The target is a DUF5615 domain-containing protein from the bacterial candidate phyla, and the sequence used here may be a single domain of it. The binding site spans helices, strands and loops, with hydrophobic side chains lying among charged ones. The binder is a nanobody (VHH).

Target sequence: MKAIEMKFLLDENVAKSVAQGLREADFTVFHILDIGLVGATDEKVFAFAREKKLIIITHDKDFSNLIRFPLRKHYGVIILRLSNQTPPNVIFYLRRFLAARKNIKSKLVILSEGGARIIT

Starting nanobody: QVQLQESGGGLVQAGGSLRLSCAASGTLFRIFRAGWYRQAPGKERELVAGITSGGSTNYADSVKGRFTISRDNAKNTVYLQMNSLKPEDTAVYYCAVGPPNGRDTPDYYLYWGQGTQVTVSS

The predicted pose of the binder on its target:
């Protein structure tokens, strides 16, 4: 497992148990609920992630808006489009996607059970 | 957001004592864990002491019995009492805070102070 440089910020719509599952895989993971950003606008979440060099993981498709959230302004965004949204399934597909990667800087990833669509 | 300011560093003779303070601004200090790290020239930053929001502490082996971390949540302040100082304690000391569910490693500390120099002369 070689994802030491990738650090994550889970949006408030992602279960905290997903954060724990990723930490058990040795990823550095923060959750909105634990860092005092509950109720923050998407723009504030994006600015925080940019400042701290964090990859955003969210169910919210609004983060796919490239005018509001330009690719060059972030370290990665993963939008979860799984049909099974239970935490074990989310953890499984996230870990599978991340297993062979060192970073996803400036990439928008749409993740489903069928695969990942990567927008660059 | 949280801003951290260290104070209390300086020059002290071996065997002496210093007390470092770290004043935090912002509303979330009392739920965050806090820690003191240090970095000597040419070395990696290392954990010196940590304290949870509930007051549980941990220490690097090199400082156990000599250093004491404490916190005052009413004043948003973290302290490091350093006794029996040795020349090898010479470093820049950094205060840091991070979320309660994170690990006690630098990657889980989201906010860092600018550092205060501690120099121990023999």
């Amino acid at each position: 497992m070689k994802a030491i440089e990738m650090k994550f910020l889970l949006d408030e719509n992602v279960a905290k148990s997903v954060a724990q599952g990723l930490r058990e895989a040795d990823f550095t993971v923060f959750h909105i609920l634990d860092i005092g950003l509950v109720g923050a606008t998407d723009e504030k979440v994006f600015a925080f992630a940019r400042e701290k060099k964090l990859i955003i993981i969210t169910h919210d498709k609004d983060f796919s808006n490239l005018i509001r959230f330009p690719l060059r302004k972030h370290y990665g965004v993963i939008i979860l489009r799984l049909s099974n949204q239970t935490p074990p399934n989310v953890i499984f597909y996230l870990r599978r996607f991340l297993a062979a990667r060192k970073n996803i800087k400036s990439k928008l990833v749409i993740l489903s059970e069928g695969g990942a669509r990567i927008i660059t | 957001q949280v801003q951290l300011q260290e104070s209390g560093g300086g020059l002290v003779q071996a065997g002496g004592s210093l007390r470092l303070s770290c004043a935090a601004s912002g509303t979330l200090f009392r739920i965050f864990r806090a820690g003191w790290y240090r970095q000597a020239p040419g070395k990696e930053r290392e954990l010196v002491a940590g304290i949870t929001s509930g007051g549980s502490t941990n220490y690097a082996d090199s400082v156990k019995g000599r250093f004491t971390i404490s916190r005052d949540n009413a004043k948003n302040t973290v302290y490091l009492q350093m006794n029996s100082l040795k020349p090898e304690d010479t470093a820049v000391y950094y205060c840091a805070v991070g979320p309660p569910n994170g690990r006690d490693t630098p990657d889980y500390y989201l906010y860092w102070g600018q550092g205060t120099q501690v120099t121990v002369s023999s």

Residues are numbered sequentially along each chain, not by an antibody scheme. At the start, the nanobody's CDR3 loop covers target Phe30, Asp34 and Ile35 and reaches out to Lys7, Asp26 and Lys52, while CDR1 meets the target loop at Ile35 and Gly36. All complexes here are models, and all binding outcomes are predictions drawn from them, not measurements. Each variant is made from and compared with the best design so far, called the reference.

## Variant 1: P99L

Binder Pro99, in CDR3, rests against target Phe30, Asp34 and Ile35. With leucine in its place, predicted affinity decreases, and the starting design remains the reference. The variant cannot be placed reliably on the target, so its contacts are unknown. Proline's compact ring may shape the loop and fit this patch in a way that a larger hydrophobic side chain cannot.

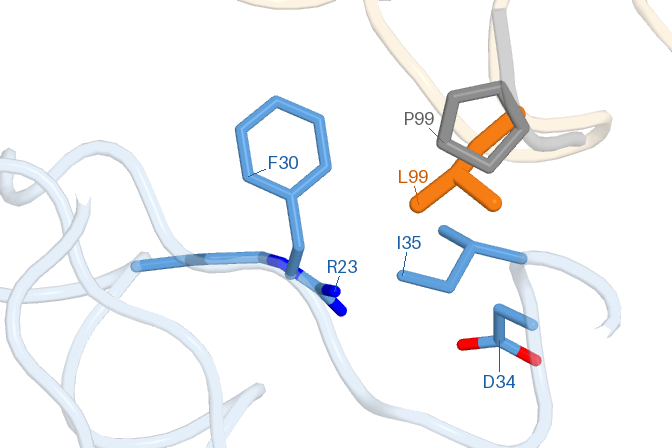
P99L overlaid on the reference pose near target Phe30, Asp34 and Ile35, with the old side chain in gray, the new one in orange and target residues in blue. These views use one predicted model apiece and draw its polar contacts as dashes; only those that persist from model to model count as bonds in the text.

## Variant 2: N101K

Lysine replaces CDR3 Asn101, which lies against target Asp34 and hydrogen bonds to it. The calculation disfavors the substitution, and it is dropped. No dependable binding geometry emerges. Although lysine could in principle pair with Asp34, target Lys16 and Arg23 are also in this area and may repel it.

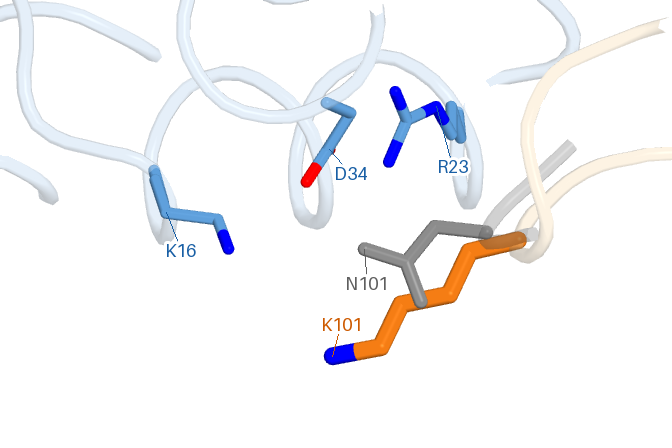
N101K with target Lys16, Arg23 and Asp34.

## Variant 3: F32I

In CDR1, Phe32 leans on target Ile35. Changing it to isoleucine is predicted to be harmful, so phenylalanine stays. The new contacts are uncertain, but hydrophobicity alone seems insufficient: a shorter, branched side chain may cover Ile35 less well than a flat ring.

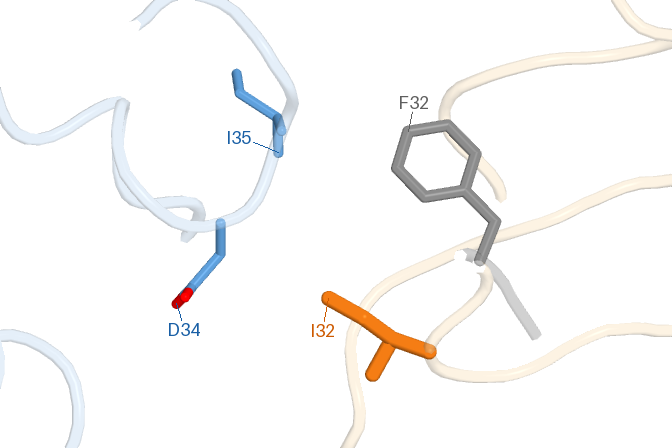
F32I beside target Asp34 and Ile35.

## Variant 4: P99I+D107Y+Y111R

Three CDR3 residues change together. Pro99 touches target Phe30, Asp34 and Ile35, binder Asp107 forms a salt bridge with target Lys7, and binder Tyr111 lies against target Lys52. Predicted affinity falls, and none of the substitutions is kept.

The model offers no trustworthy arrangement for this complex. Losing the proline, giving up the salt bridge and bringing a positive charge toward Lys52 are all plausible costs, but their effects cannot be separated.

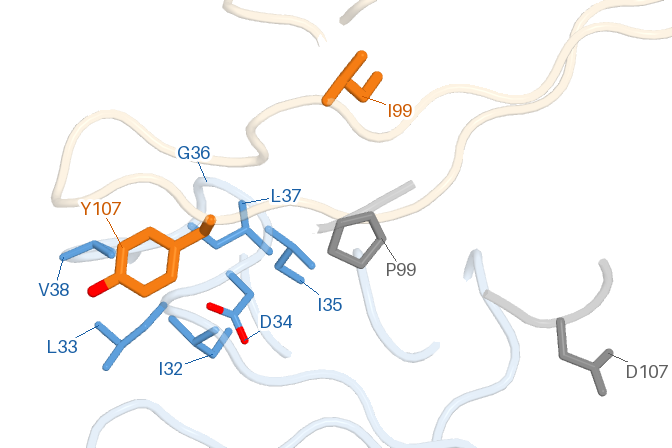
P99I and D107Y overlaid on the reference pose, with the target stretch from Ile32 to Val38.

## Variant 5: R103P

Arg103 in CDR3 makes a salt bridge with target Asp26 and here becomes proline. Predicted affinity rises, making this variant the new reference.

Pro103 has no persistent contact with the target, so contacts do not explain the gain. An exposed salt bridge is often worth little because water competes for both charges, and proline may more than compensate by holding the loop near its bound shape.

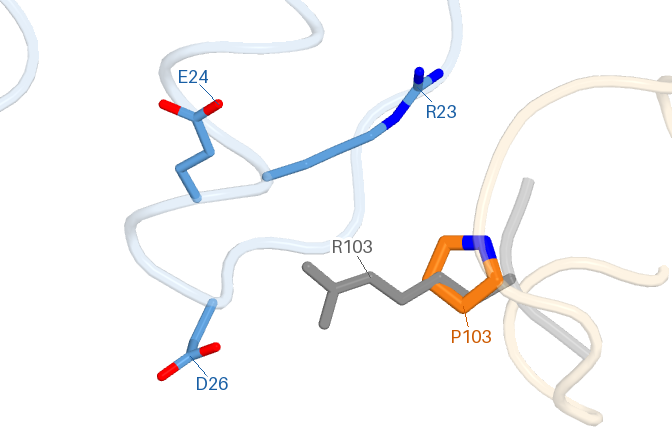
R103P with target Arg23, Glu24 and Asp26.

## Variant 6: L28Y

Tyrosine takes the place of CDR1 Leu28, which sits against target Gly36. Predicted affinity decreases, and leucine is retained. Tyr28 meets the same glycine and finds no additional partner, so its extra bulk and polar hydroxyl may bring a cost with no return.

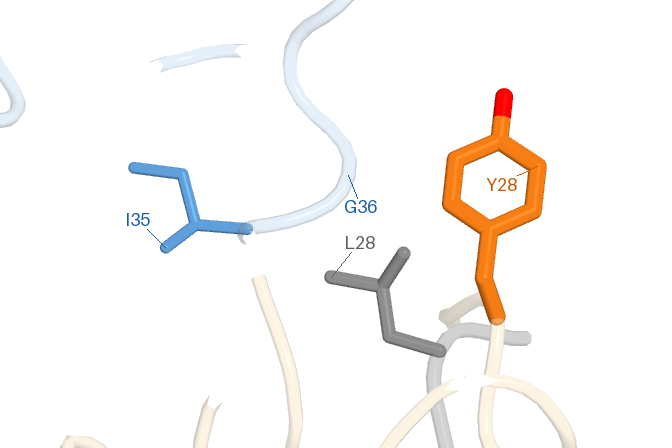
L28Y beside target Ile35 and Gly36.

## Variant 7: R30S+N101D+Y108D

Binder Arg30, in CDR1, has no lasting target contact, while Asn101 hydrogen bonds to target Asp34. Tyr108, in CDR3, lies across target Thr28 and Phe30 and hydrogen bonds to the backbone of Phe27 and Val29. When all three are replaced, predicted affinity falls sharply, and the reference stands.

How this variant would sit on the target is unresolved. Y108D is a natural suspect, since aspartate has neither the ring nor the reach of tyrosine, but the combination does not isolate it.

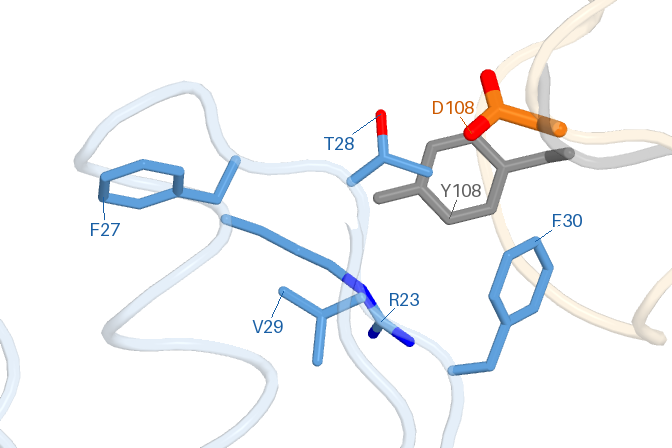
Y108D overlaid on the reference pose near target Phe27, Thr28, Val29 and Phe30.

## Variant 8: Y111M

Tyr111, the CDR3 residue resting on target Lys52, becomes methionine. The substitution is strongly disfavored by the calculation and is discarded. The modeled complex is too uncertain to show new contacts. An aromatic ring offers a broad face to lysine's long side chain, which flexible methionine probably cannot reproduce.

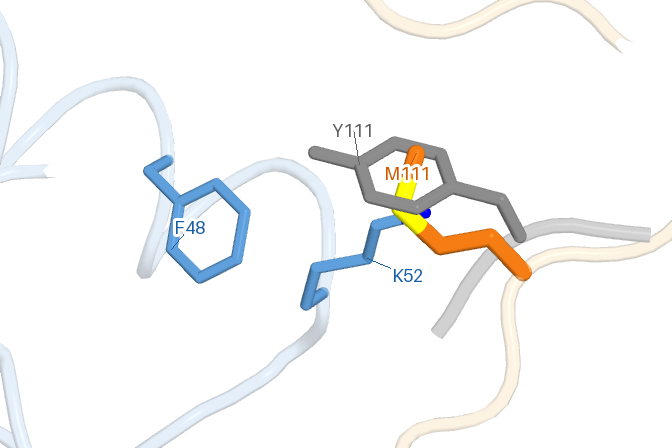
Y111M overlaid on the reference pose beside target Phe48 and Lys52.

## Variant 9: P100D+N101D+Y108E

Three acidic residues enter CDR3. They replace Pro100, which only grazes target Asp34, Asn101, which hydrogen bonds to it, and Tyr108, which engages target Phe27 through Phe30. Predicted affinity decreases greatly, leaving the reference unchanged.

No clear binding mode is found. As in variant 7, a large loss accompanies the removal of Tyr108, although the added negative charge could also contribute.

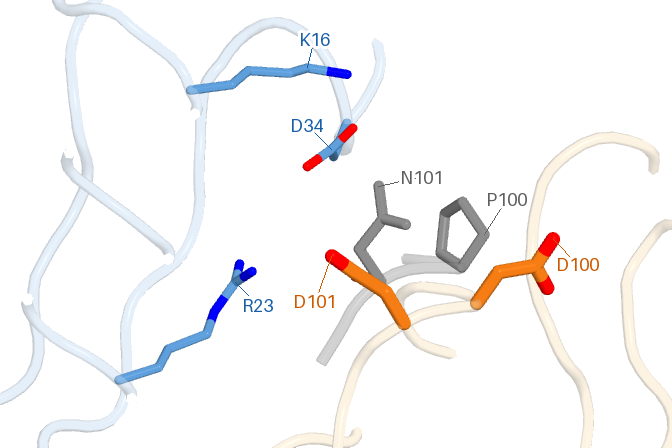
P100D and N101D overlaid on the reference pose with target Lys16, Arg23 and Asp34.

## Variant 10: F32R

Binder Phe32, the CDR1 partner of target Ile35, changes to arginine. This is predicted to be very harmful and is not carried forward. The arginine's contacts cannot be assigned, but a charged group that prefers water is probably a poor match for isoleucine's nonpolar surface.

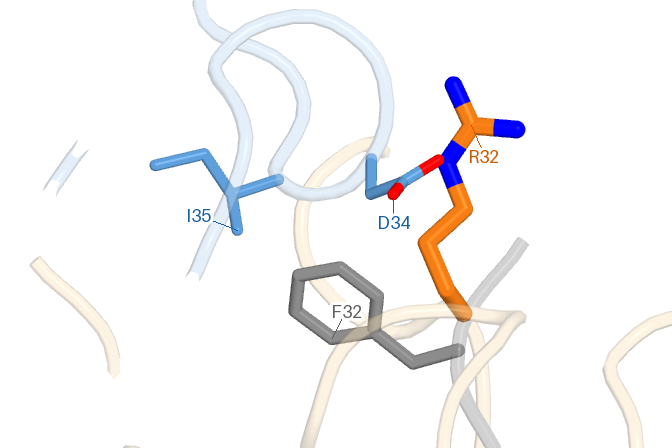
F32R beside target Asp34 and Ile35.

## Variant 11: P100D

Aspartate now replaces only Pro100, the CDR3 residue that brushes target Asp34. Predicted affinity increases, and the new reference carries P100D+R103P.

Asp100 makes no stable target contact, leaving the cause unclear. The loop may benefit from a freer backbone or a more polar side chain here. The result shows that a substitution from a disfavored combination can be favored on its own.

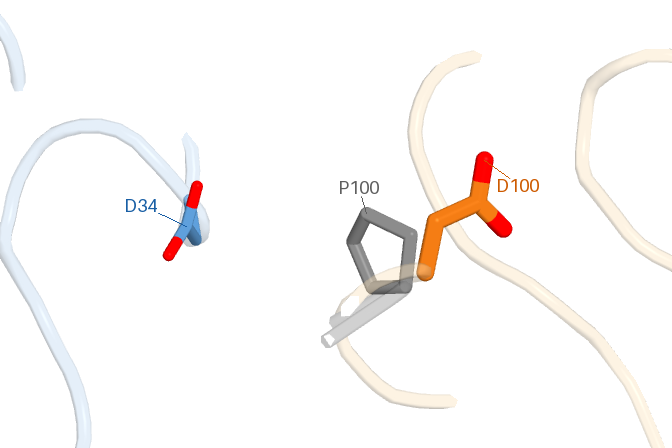
P100D with target Asp34.

## Variant 12: N101D

Binder Asn101, hydrogen bonded to target Asp34, becomes the similarly shaped but charged aspartate. Predicted affinity is essentially unchanged, and the reference keeps asparagine.

Asp101 forms a salt bridge with target Arg23. It still touches Asp34, but the hydrogen bond is gone and two negative charges now lie close together. The gain and the costs appear to cancel.

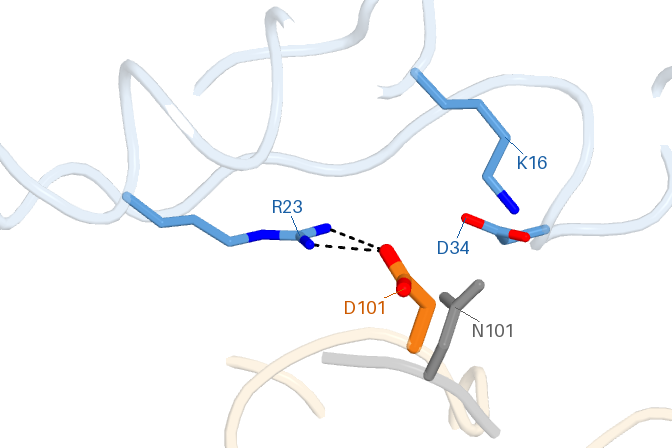
N101D among target Lys16, Arg23 and Asp34.

## Variant 13: Y111A

Alanine trims binder Tyr111 to a methyl group, removing the ring that meets target Lys52. Predicted affinity falls steeply, so tyrosine stays. The variant has no well-defined position on the target. With both methionine and alanine strongly disfavored, the tyrosine seems to matter more than its modest footprint suggests.

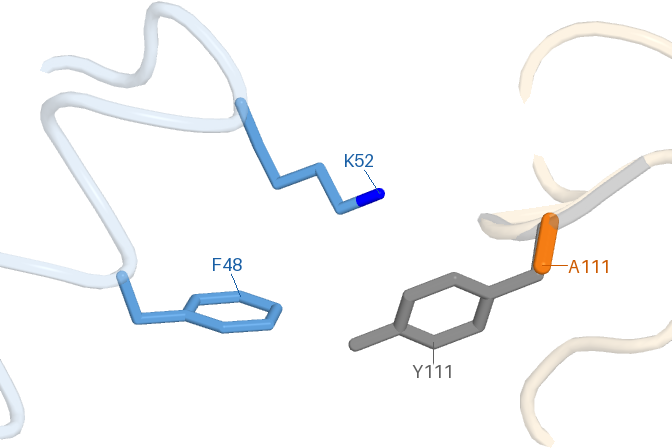
Y111A beside target Phe48 and Lys52.

## Variant 14: F32Y+T52S+N101D

Each CDR receives a substitution. Binder Phe32 contacts target Ile35, binder Thr52 in CDR2 has no regular target partner, and binder Asn101 hydrogen bonds to target Asp34. The combination is predicted to be harmless but no improvement, and it is not adopted.

Tyr32 keeps the contact with Ile35 and adds a hydrogen bond to its backbone. Ser52 gains no partner, and Asp101 again pairs with target Arg23 while lying against the like-charged Asp34. Binder position 32 appears to tolerate another aromatic ring, though the added hydrogen bond brings no evident gain in this combination.

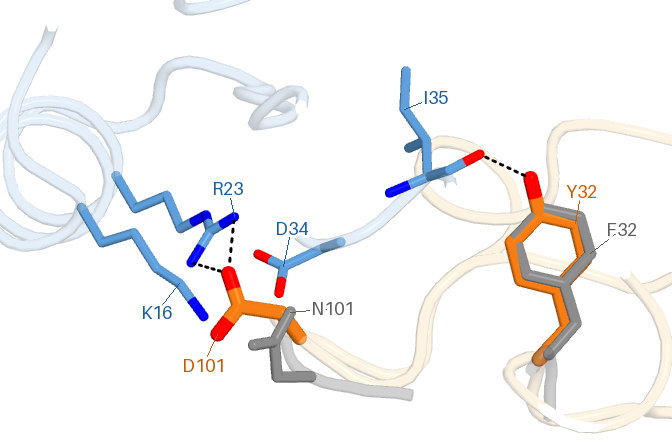
F32Y and N101D with target Lys16, Arg23, Asp34 and Ile35.

## Variant 15: T52S+D100N+N101E

Binder Thr52 and Asp100, neither in sustained contact with the target, become serine and asparagine. Asn101, the hydrogen-bond partner of target Asp34, becomes glutamate. Predicted affinity rises, and all three substitutions enter the reference.

Ser52 and Asn100 likewise make no lasting contact, while Glu101 rests against Asp34, close to its negative charge and without the hydrogen bond. These contacts do not explain the improvement. Moving the loop's negative charge from position 100 to 101 might suit the nearby target Lys16 and Arg23, but no single substitution can be credited.

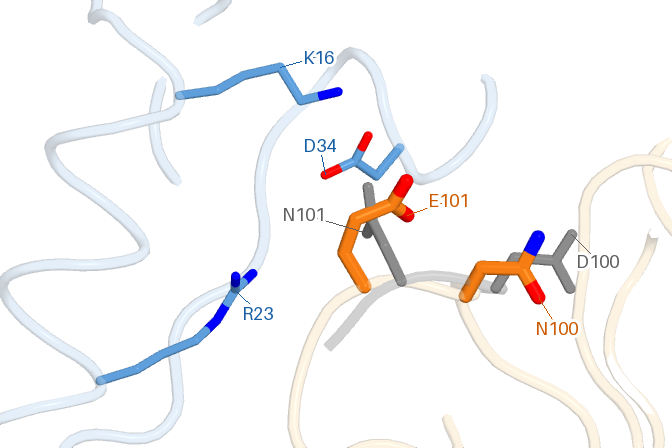
D100N and N101E with target Lys16, Arg23 and Asp34.

## What the predictions favor

The best design overall is variant 15, which differs from the start by T52S+P100N+N101E+R103P. Its predicted affinity is far higher than that of the starting nanobody, and its interface is modeled with confidence.

Final nanobody: QVQLQESGGGLVQAGGSLRLSCAASGTLFRIFRAGWYRQAPGKERELVAGISSGGSTNYADSVKGRFTISRDNAKNTVYLQMNSLKPEDTAVYYCAVGPNEGPDTPDYYLYWGQGTQVTVSS

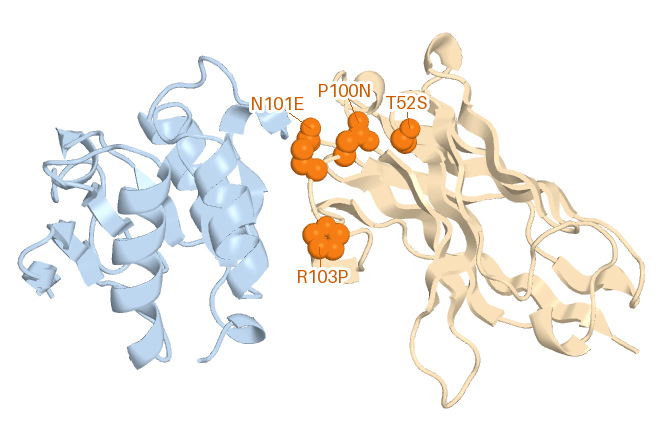
The whole final complex, with the target in pale blue, the binder in pale orange and the side chains that differ from the start as orange spheres.

The predictions favor keeping the binder's hydrophobic and aromatic contacts. Single substitutions support leucine at position 28 against target Gly36, an aromatic ring at 32 against target Ile35, proline at 99 over target Phe30, Asp34 and Ile35, and tyrosine at 111 against target Lys52.

Other CDR3 residues complete the modeled interface. Tyr108 lies on target Arg23, Thr28 and Phe30 and hydrogen bonds to the target backbone, while Asp107 pairs with target Lys7; both are replaced only in disfavored combinations. Binder Leu110, which is never varied, contacts target Phe30, Ile35 and Phe48 and makes a backbone hydrogen bond to target Lys52.

The room for predicted improvement lies mainly in the CDR3 stretch between these anchors. The calculation favors proline at 103 and a small polar residue at 100, and it accepts asparagine or an acidic residue at 101. It argues against lysine at 101, aliphatic or charged replacements at 32, a larger side chain at 28 or 99, and the loss of tyrosine at 111 or, less certainly, at 108.